Biochemist: The starting design is a 67-residue minibinder: MSEKEKLSDYLKKLRKEIDELEKEYREAIEKHKNSGNKEAIKKIKEFGQDAAEQIAIYNAFQQKLPD

Its target is cyclic GMP-AMP synthase from Sphingomonadales: MIHGDILRQFYDDLLGDVARKIQISRTAYEEAVRHFNVVSAFIHEETSGLSHLDPVIYPQGSFRMASTISAYDDREDYDIDLLLELDINRFAAPEAVLETIASALRKAQGRLKFKSLEVKKRCVTLWYENMHLDITPAVLIPGRQARVIGIFDTHPDRPDHALANPEGFAIWFDDMVRPGVVMDSIKVRASTVPVPQQKPAELKTTRLLTVQLLKRFRDIRCDARDYDRMPSVLLSKIAAEAPPGRGLLANLRSAAQYMAPIVGRPLHVENPACREDLLSDRWPKKAVSQRMLAEDLNHLVTKLDDLLAEGTQLEKKQIIRDLFGENAAAEGYRLAAERAAAKSREGAFGIAAGGGAAGAGTSAKSTVAPKHRFYGDPE

Predicted starting complex, target first:
């Protein structure tokens, strides 16, 4: 199966480049860390009015798990999720807790440099030009595993006070997707949890890259077909439990095939680090969303199979565009072409050295680019 | 059919696709020369980019063809 293996390896490499394109850029990540550090420093100062509450602020969600992705359209807006543990009454009124935090941060707008502040159902959001910080207040629950917390929720259809363990989930998730390649800078400390370094995408495991690709696919499909967006934590939990595949294409296919029957049925999905933390408690709002997401995951399986089936490379490029977006697909194919061009130049030098002459001779009969300007550059 | 023959057949199909893209590119240039139409210019650039990509992919796979 040399032909099949070559084609599979091509799409493994292409999907890896697509996944790298969709992740948060190094520049945006460093900006997020700077915003986090400034907010954390302010909260710990007496002038905040929060320092006497023994604050502990740390990342959660995709920022904690190094799986943050960009929007699939041209706008930049990264979701940076933070927890703020405070020494307050476990059963304090959620509206009062959120306003206490909002009032303190609002007074520091000039120093913190956010454009606006929004009080949401469970968090206070600081809006910046290209990202937003969601600061979720919490209370550490004594006598439980480290970082079991109480959450404050103003949503009329949810409990005011629920248990969660986002840090425990992230540790579990790391074990599931990154065994043996964990550069874990995160040991939870009583007063400060350091922000983990975002690994370059080439150091991320196949399973972590699969989660990034599934999150991009979810975003495109739920927007295009107007159904409830599955929460990233729920998607990440189910995907992390999927049978592994050999290579990124097979792993992504395995995850989609595993998830489809699960998400299409009524869900009860617990945080493995905290059974009271029900990851499925907010999705779906509309029951039809489960059927529609299951259909889309089956569609993903079919389209991934089409990459290895009979068809033109242009038809397969359109598959990648449809699944993961125009910008990510364009970058993936641009990088594939650049690698191929670099190898062609190396082959030409190999001819001069004699080592690859037979192979280069074969390719030379078919490698001469037309003299015309096909590469999109006008004269 | 041998693995060498399967790869060779794949390369022939890919070469045919490249030839079709080059034809479409040349036809688009001729049809829209001196045009200020943004959509026509975009289409021409897309054909050129697609052809360049397919040529690069063809070259990479050609290097894997055993003698």
């Amino acid at each position: 199966m040399i032909h099949g293996d070559i084609l599979r390896q091509f799409y493994d490499d292409l999907l890896g480049d697509v996944a790298r394109k969709i992740q948060i850029s190094r520049t945006a990540y460093e900006e997020a860390v700077r915003h986090f550090n400034v907010v954390s420093a302010f909260i710990h100062e007496e002038t905040s009015g929060l320092s006497h509450l023994d604050p502990v602020i740390y990342p959660q969600g995709s920022f904690r798990m190094a799986s943050t992705i960009s929007a699939y359209d041209d706008r930049e807006d990264y979701d940076i999720d933070l927890l703020l543990e405070l020494d307050i009454n476990r059963f304090a009124a959620p509206e009062a807790v959120l306003e206490t935090i909002a009032s303190a941060l609002r007074k520091a707008q000039g120093r913190l440099k956010f454009k606006s502040l929004e009080v949401k159902k469970r968090c206070v959001t600081l809006w910046y030009e290209n990202m937003h910080l969601d600061i979720t207040p919490a209370v550490l629950i004594p006598g439980r595993q480290a970082r079991v917390i109480g959450i404050f929720d103003t949503h009329p259809d949810r409990p005011d006070h629920a248990l969660a363990n986002p840090e425990g989930f992230a540790i579990w998730f790391d074990d599931m997707v990154r065994p043996g390649v964990v550069m874990d800078s995160i040991k939870v400390r009583a007063s400060t949890v350091p922000v983990p370094q975002q690994k370059p995408a080439e150091l991320k495991t196949t399973r972590l890259l699969t989660v990034q690709l599934l999150k991009r696919f979810r975003d495109i499909r739920c927007d295009a077909r107007d159904y409830d967006r599955m929460p990233s934590v729920l998607l990440s939990k189910i995907a992390a439990e999927a049978p592994p595949g050999r290579g990124l294409l097979a792993n992504l296919r395995s995850a989609a095939q595993y998830m489809a029957p699960i998400v299409g049925r009524p869900l009860h999905v617990e945080n493995p680090a905290c059974r009271e933390d029900l990851l499925s408690d907010r999705w779906p709002k509309k029951a039809v969303s489960q059927r529609m997401l299951a259909e889309d995951l089956n569609h993903l399986v079919t389209k991934l199979d089409d990459l290895l089936a009979e068809g033109t490379q242009l038809e397969k490029k359109q598959i990648i565009r449809d699944l993961f977006g125009e910008n990510a697909a364009a970058e993936g194919y641009r990088l594939a072409a650049e690698r191929a061009a670099a190898k062609s130049r190396e082959g030409a030098f190999g001819i001069a050295a004699g080592g690859g002459a037979a192979g280069a001779g074969t390719s030379a009969k078919s490698t001469v680019a037309p003299k015309h300007r096909f590469y999109g550059d006008p004269e | 059919m041998s693995e060498k023959e399967k790869l060779s057949d794949y390369l022939k199909k890919l070469r045919k696709e490249i030839d079709e893209l080059e034809k479409e590119y040349r036809e688009a240039i001729e049809k829209h020369k001196n045009s200020g139409n943004k959509e026509a210019i975009k289409k021409i650039k897309e054909f050129g980019q697609d052809a360049a990509e397919q040529i690069a992919i063809y070259n990479a796979f050609q290097q894997k063809l055993p003698d």

How does the binder sit?

Structural biologist: Its two helices have no reliable placement on the target. All structures and binding effects here are computed, not measured.

Biochemist: The first step puts phenylalanine in place of both Glu3 and Tyr10 of the binder.

Structural biologist: Neither original residue has dependable contacts. The variant scores below the starting design, which remains the parent sequence, the one we build on. Its placement is also uncertain, so contacts offer no explanation.

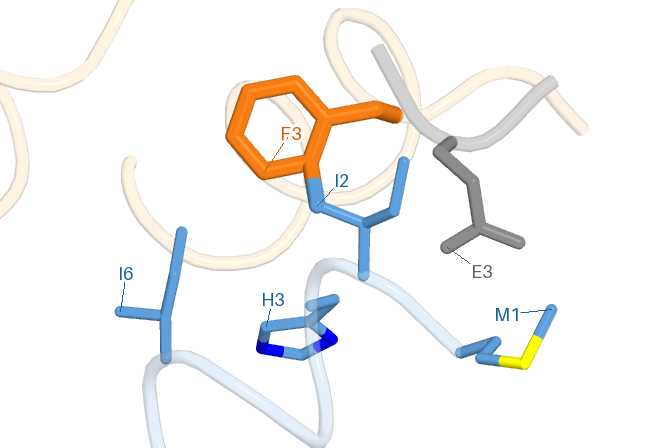
Phenylalanine (orange) in place of Glu3 (gray), with target Met1, Ile2, His3 and Ile6 (blue). Throughout, dashed lines are the polar contacts of just the one model drawn; the text goes by what most predictions agree on, which may be fewer bonds.

Biochemist: What about lysine in place of Arg15?

Structural biologist: Arg15, on the first helix, has no assignable partner. The substitution is predicted to impair binding and is dropped. The charge is preserved, and without a settled pose the cause is unclear.

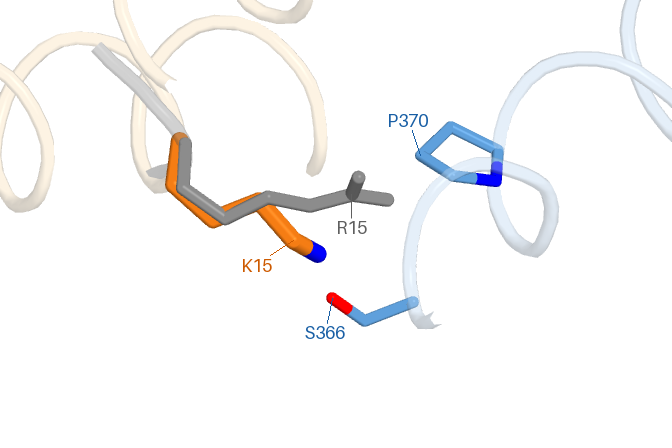
Lysine in place of Arg15, with target Ser366 and Pro370.

Biochemist: And histidine in place of Leu7, with tyrosine in place of Asn59?

Structural biologist: These lie on different helices, again without defined contacts. This design is expected to be a stronger binder and becomes the parent sequence. A definite pose emerges: binder His7 hydrogen-bonds to target His3 and rests against His3 and Ile6, while Tyr59 meets target Thr367. Either ring might help anchor it.

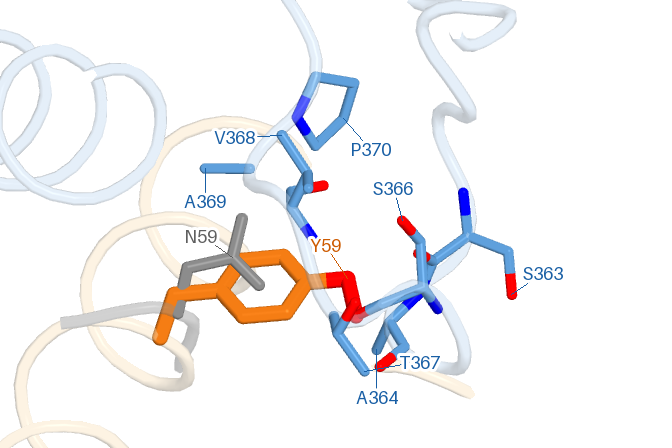
Tyrosine in place of Asn59, with target Thr367, Val368, Ala369 and Pro370.

Biochemist: Next, alanine in place of Ile41 and tryptophan in place of Tyr58?

Structural biologist: Both are on the second helix, and neither consistently touches the target. The variant scores about level with the parent sequence, which stays. Trp58 reaches target Ala369 and Ala41 grazes target Pro378, apparently for little net gain.

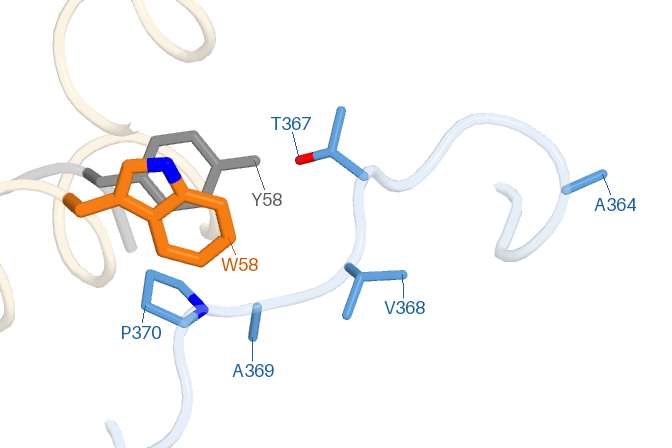
Tryptophan in place of Tyr58, with target Thr367, Ala369 and Pro370.

Biochemist: How does tyrosine do in place of Ile57?

Structural biologist: Ile57 lies against target Phe10 and Tyr333. With tyrosine, the design is predicted to bind far more weakly, so isoleucine stays. The pose becomes uncertain, perhaps because a larger, hydroxyl-tipped ring fits this hydrophobic spot poorly.

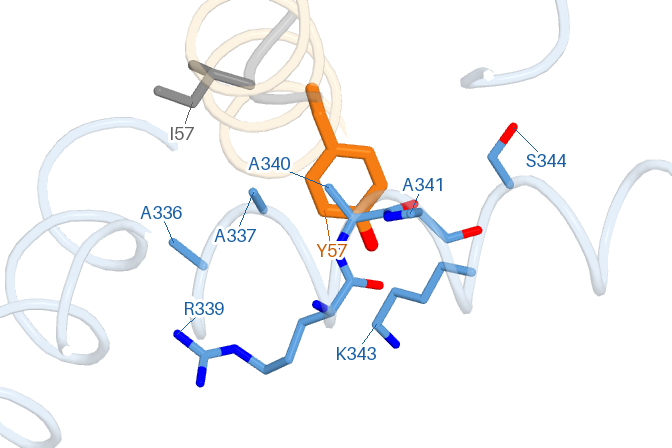
Tyrosine in place of Ile57, overlaid on the parent pose, with target Ala336, Ala337 and Ala340.

Biochemist: Then lysine in place of Glu22, and proline in place of Ala56?

Structural biologist: Glu22 touches and hydrogen-bonds to target Tyr375, and Ala56 contacts target Ala337. The pair is predicted to improve binding and is carried forward. Lys22 has no lasting partner, but Pro56 covers target Ala337, Ala340, Ala341 and His372. The binder shifts, bringing its Tyr25 to target Pro378, while its Glu53 takes over from Ile57 against target Tyr333. Proline often strains a helix, yet its compact ring may suit this alanine-rich surface. Neither substitution is tested alone, though.

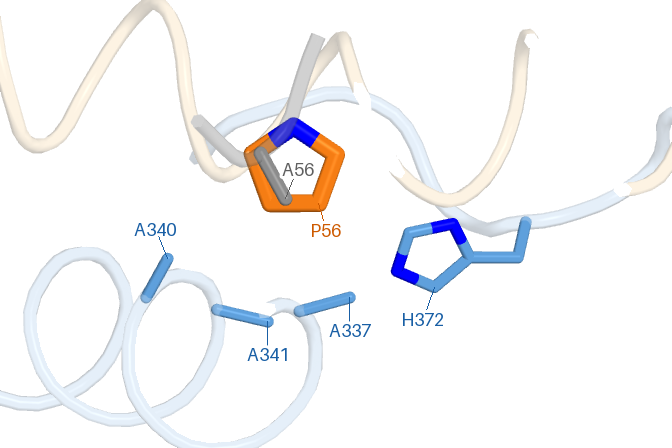
Proline in place of Ala56, with target Ala337, Ala340, Ala341 and His372.

Biochemist: What follows from leucine in place of Ala52 and alanine in place of Glu53?

Structural biologist: Ala52 nestles against target His372 and Phe374. Glu53 forms a salt bridge with target Lys317 and lies along Tyr333 and Ala337. The variant is much less likely to bind, by the model, and is set aside. No clear pose remains. Alanine cannot pair with lysine's charge, and leucine may crowd its neighbours.

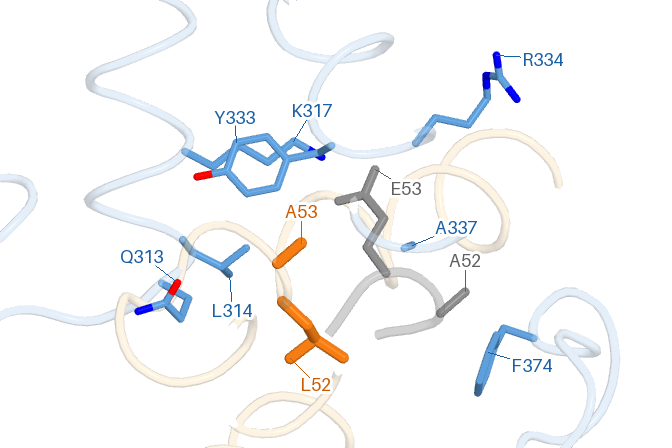
Alanine in place of Glu53 and leucine in place of Ala52, overlaid on the parent pose, with target Lys317, Tyr333 and Phe374.

Biochemist: And phenylalanine in place of Leu21, with tyrosine in place of Phe61?

Structural biologist: Leu21 touches target Leu314, and Phe61 sits among target Ile6, Leu7 and Phe10. The result scores far below the parent sequence and is discarded. Its placement is unreliable. Burying a hydroxyl in that oily patch could be costly, as could extra bulk at binder position 21.

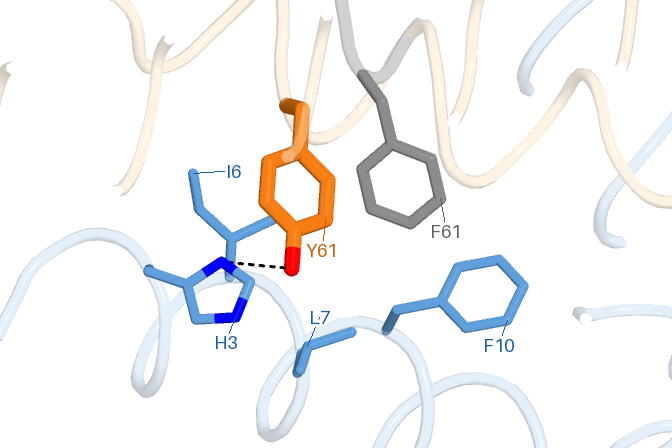
Tyrosine in place of Phe61, with target His3, Ile6, Leu7 and Phe10.

Biochemist: What about leucine in place of Ala52 by itself?

Structural biologist: That is the alanine against target His372 and Phe374. This is expected to be a much weaker binder, so alanine stays. The pose is lost even with Glu53 intact, suggesting too little room for leucine.

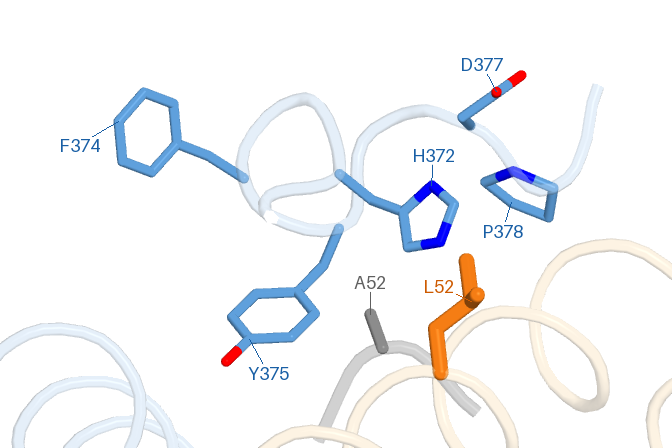
Leucine in place of Ala52, with target His372, Phe374 and Tyr375.

Biochemist: Now aspartate in place of Glu3, and proline in place of Lys6?

Structural biologist: Glu3 contacts target Ile2 and hydrogen-bonds to the backbone of target His3, a residue Lys6 also leans on. The pair is predicted to impair binding severely and is not kept. The binder no longer settles. Aspartate may be too short, or proline may distort the first helix.

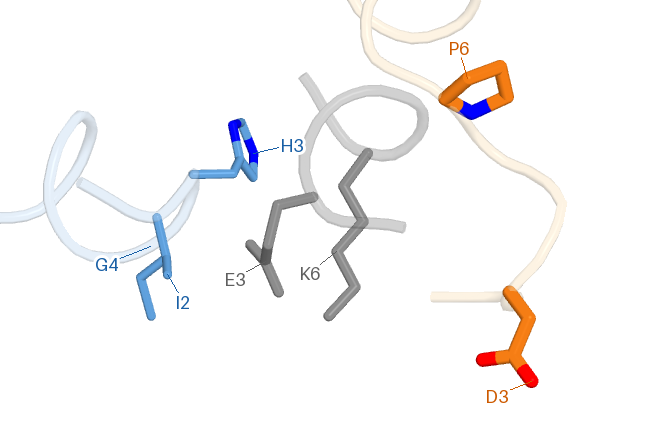
Aspartate in place of Glu3 and proline in place of Lys6, overlaid on the parent pose, with target Ile2, His3 and Gly4.

Biochemist: Suppose leucine in place of Ala52 comes with aspartate in place of Glu53?

Structural biologist: The originals face target His372 and Phe374, and target Lys317, respectively. The variant scores far below the parent sequence, which stands. Keeping the negative charge does not preserve the pose, and leucine alone could account for that.

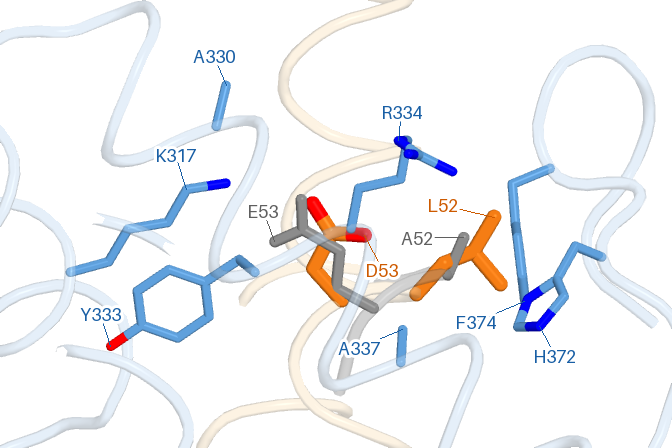
Aspartate in place of Glu53 and leucine in place of Ala52, overlaid on the parent pose, with target Lys317, His372 and Phe374.

Biochemist: How about phenylalanine in place of Tyr59 and isoleucine in place of Ala60?

Structural biologist: Tyr59 now rests on target Ala369, and Ala60 on target Ala340. This design is predicted to bind much more weakly and is dropped. It lacks a trustworthy pose. Branched isoleucine may push closely packed helices apart, though the missing hydroxyl could also matter.

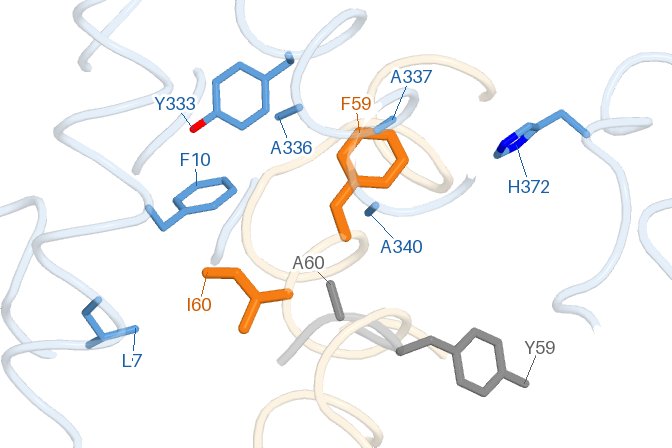
Phenylalanine in place of Tyr59 and isoleucine in place of Ala60, overlaid on the parent pose, with target Ala336, Ala340 and His372.

Biochemist: And phenylalanine in place of Tyr10, alone?

Structural biologist: Binder Tyr10 lies against target His3 and Leu7 and hydrogen-bonds to Gln313. The variant is more likely to bind, by the model, and becomes the parent sequence. The ring keeps its packing without the hydrogen bond. The pose shifts: binder Tyr25 leaves target Pro378, and binder Asp9 nears the like-charged target Glu310. These contacts don't explain the gain, though shedding a hydroxyl may ease burial. The first step's setback may therefore reflect phenylalanine at position 3, or the different parent sequence.

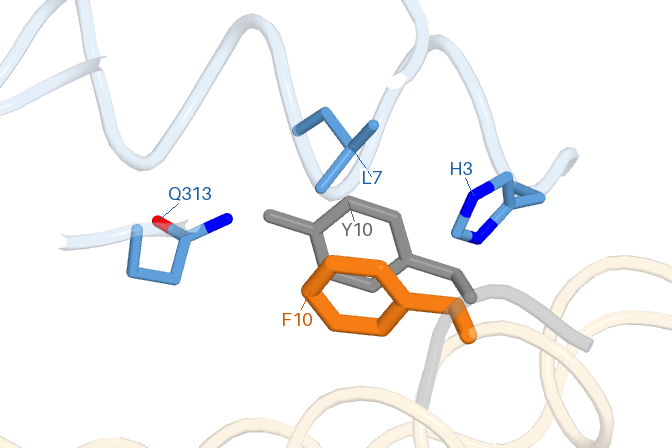
Phenylalanine in place of Tyr10, with target His3, Leu7 and Gln313.

Biochemist: What of phenylalanine in place of both Leu14 and Gln54?

Structural biologist: Both touch target Gln313, from different helices. Together the substitutions are predicted to improve binding, and they are kept. Phe14 retains that contact, while Phe54 spans target Gln313, Leu314 and Tyr333. As the pose adjusts, binder Phe10 meets target Gln313 and binder Leu21 leaves target Leu314. Broader hydrophobic packing is a plausible reason, but neither ring can be credited alone.

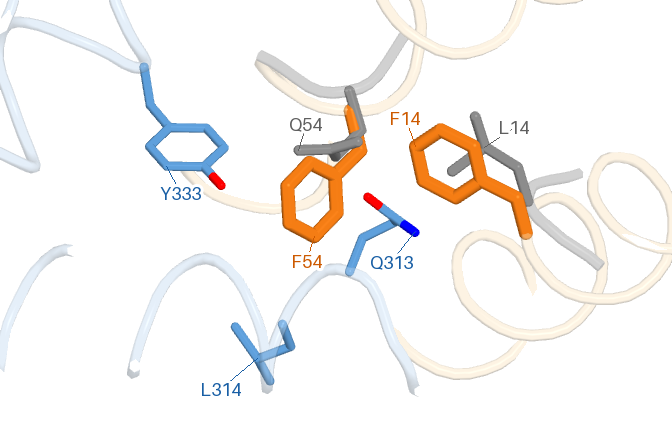
Phenylalanine in place of Gln54 and Leu14, with target Gln313, Leu314 and Tyr333.

Biochemist: Which design is best overall?

Structural biologist: That one, which has a confidently modelled interface and scores far above the start. It carries His7, Phe10, Phe14, Lys22, Phe54, Pro56 and Tyr59: MSEKEKHSDFLKKFRKEIDELKKEYREAIEKHKNSGNKEAIKKIKEFGQDAAEFIPIYYAFQQKLPD

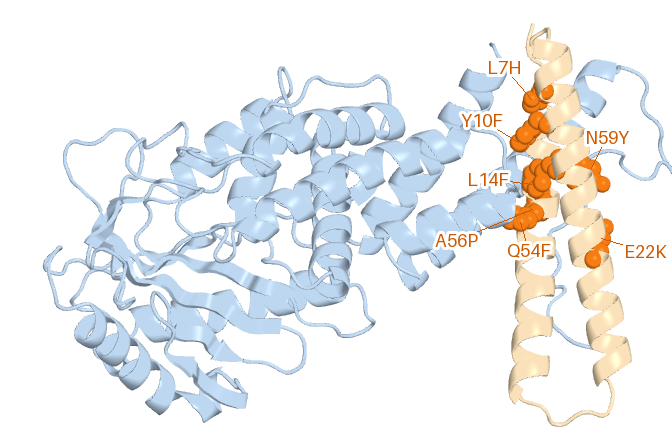
The final complex, with the target pale blue, the binder pale orange and side chains that differ from the start as orange spheres.

Biochemist: So what does this target want from a binder?

Structural biologist: The predictions favor a first helix presenting Glu3, Lys6, His7 and Phe10 around target His3, with Phe14 on target Gln313 and Lys13 paired with target Glu310. On the second helix, they favor acidic Asp50 and Glu53 beside target Lys317, and hydrophobic Phe54, Ile57 and Phe61 across target Leu314, Tyr333, Phe10, Leu7 and Ile6. Compact Pro56 and Ala60 suit the target's alanine-rich helix.

They argue against leucine at binder position 52 and tyrosine at 57. Tyrosine at 61, isoleucine at 60, proline at 6 and replacing Glu3 also warrant caution, though those appear only alongside other substitutions.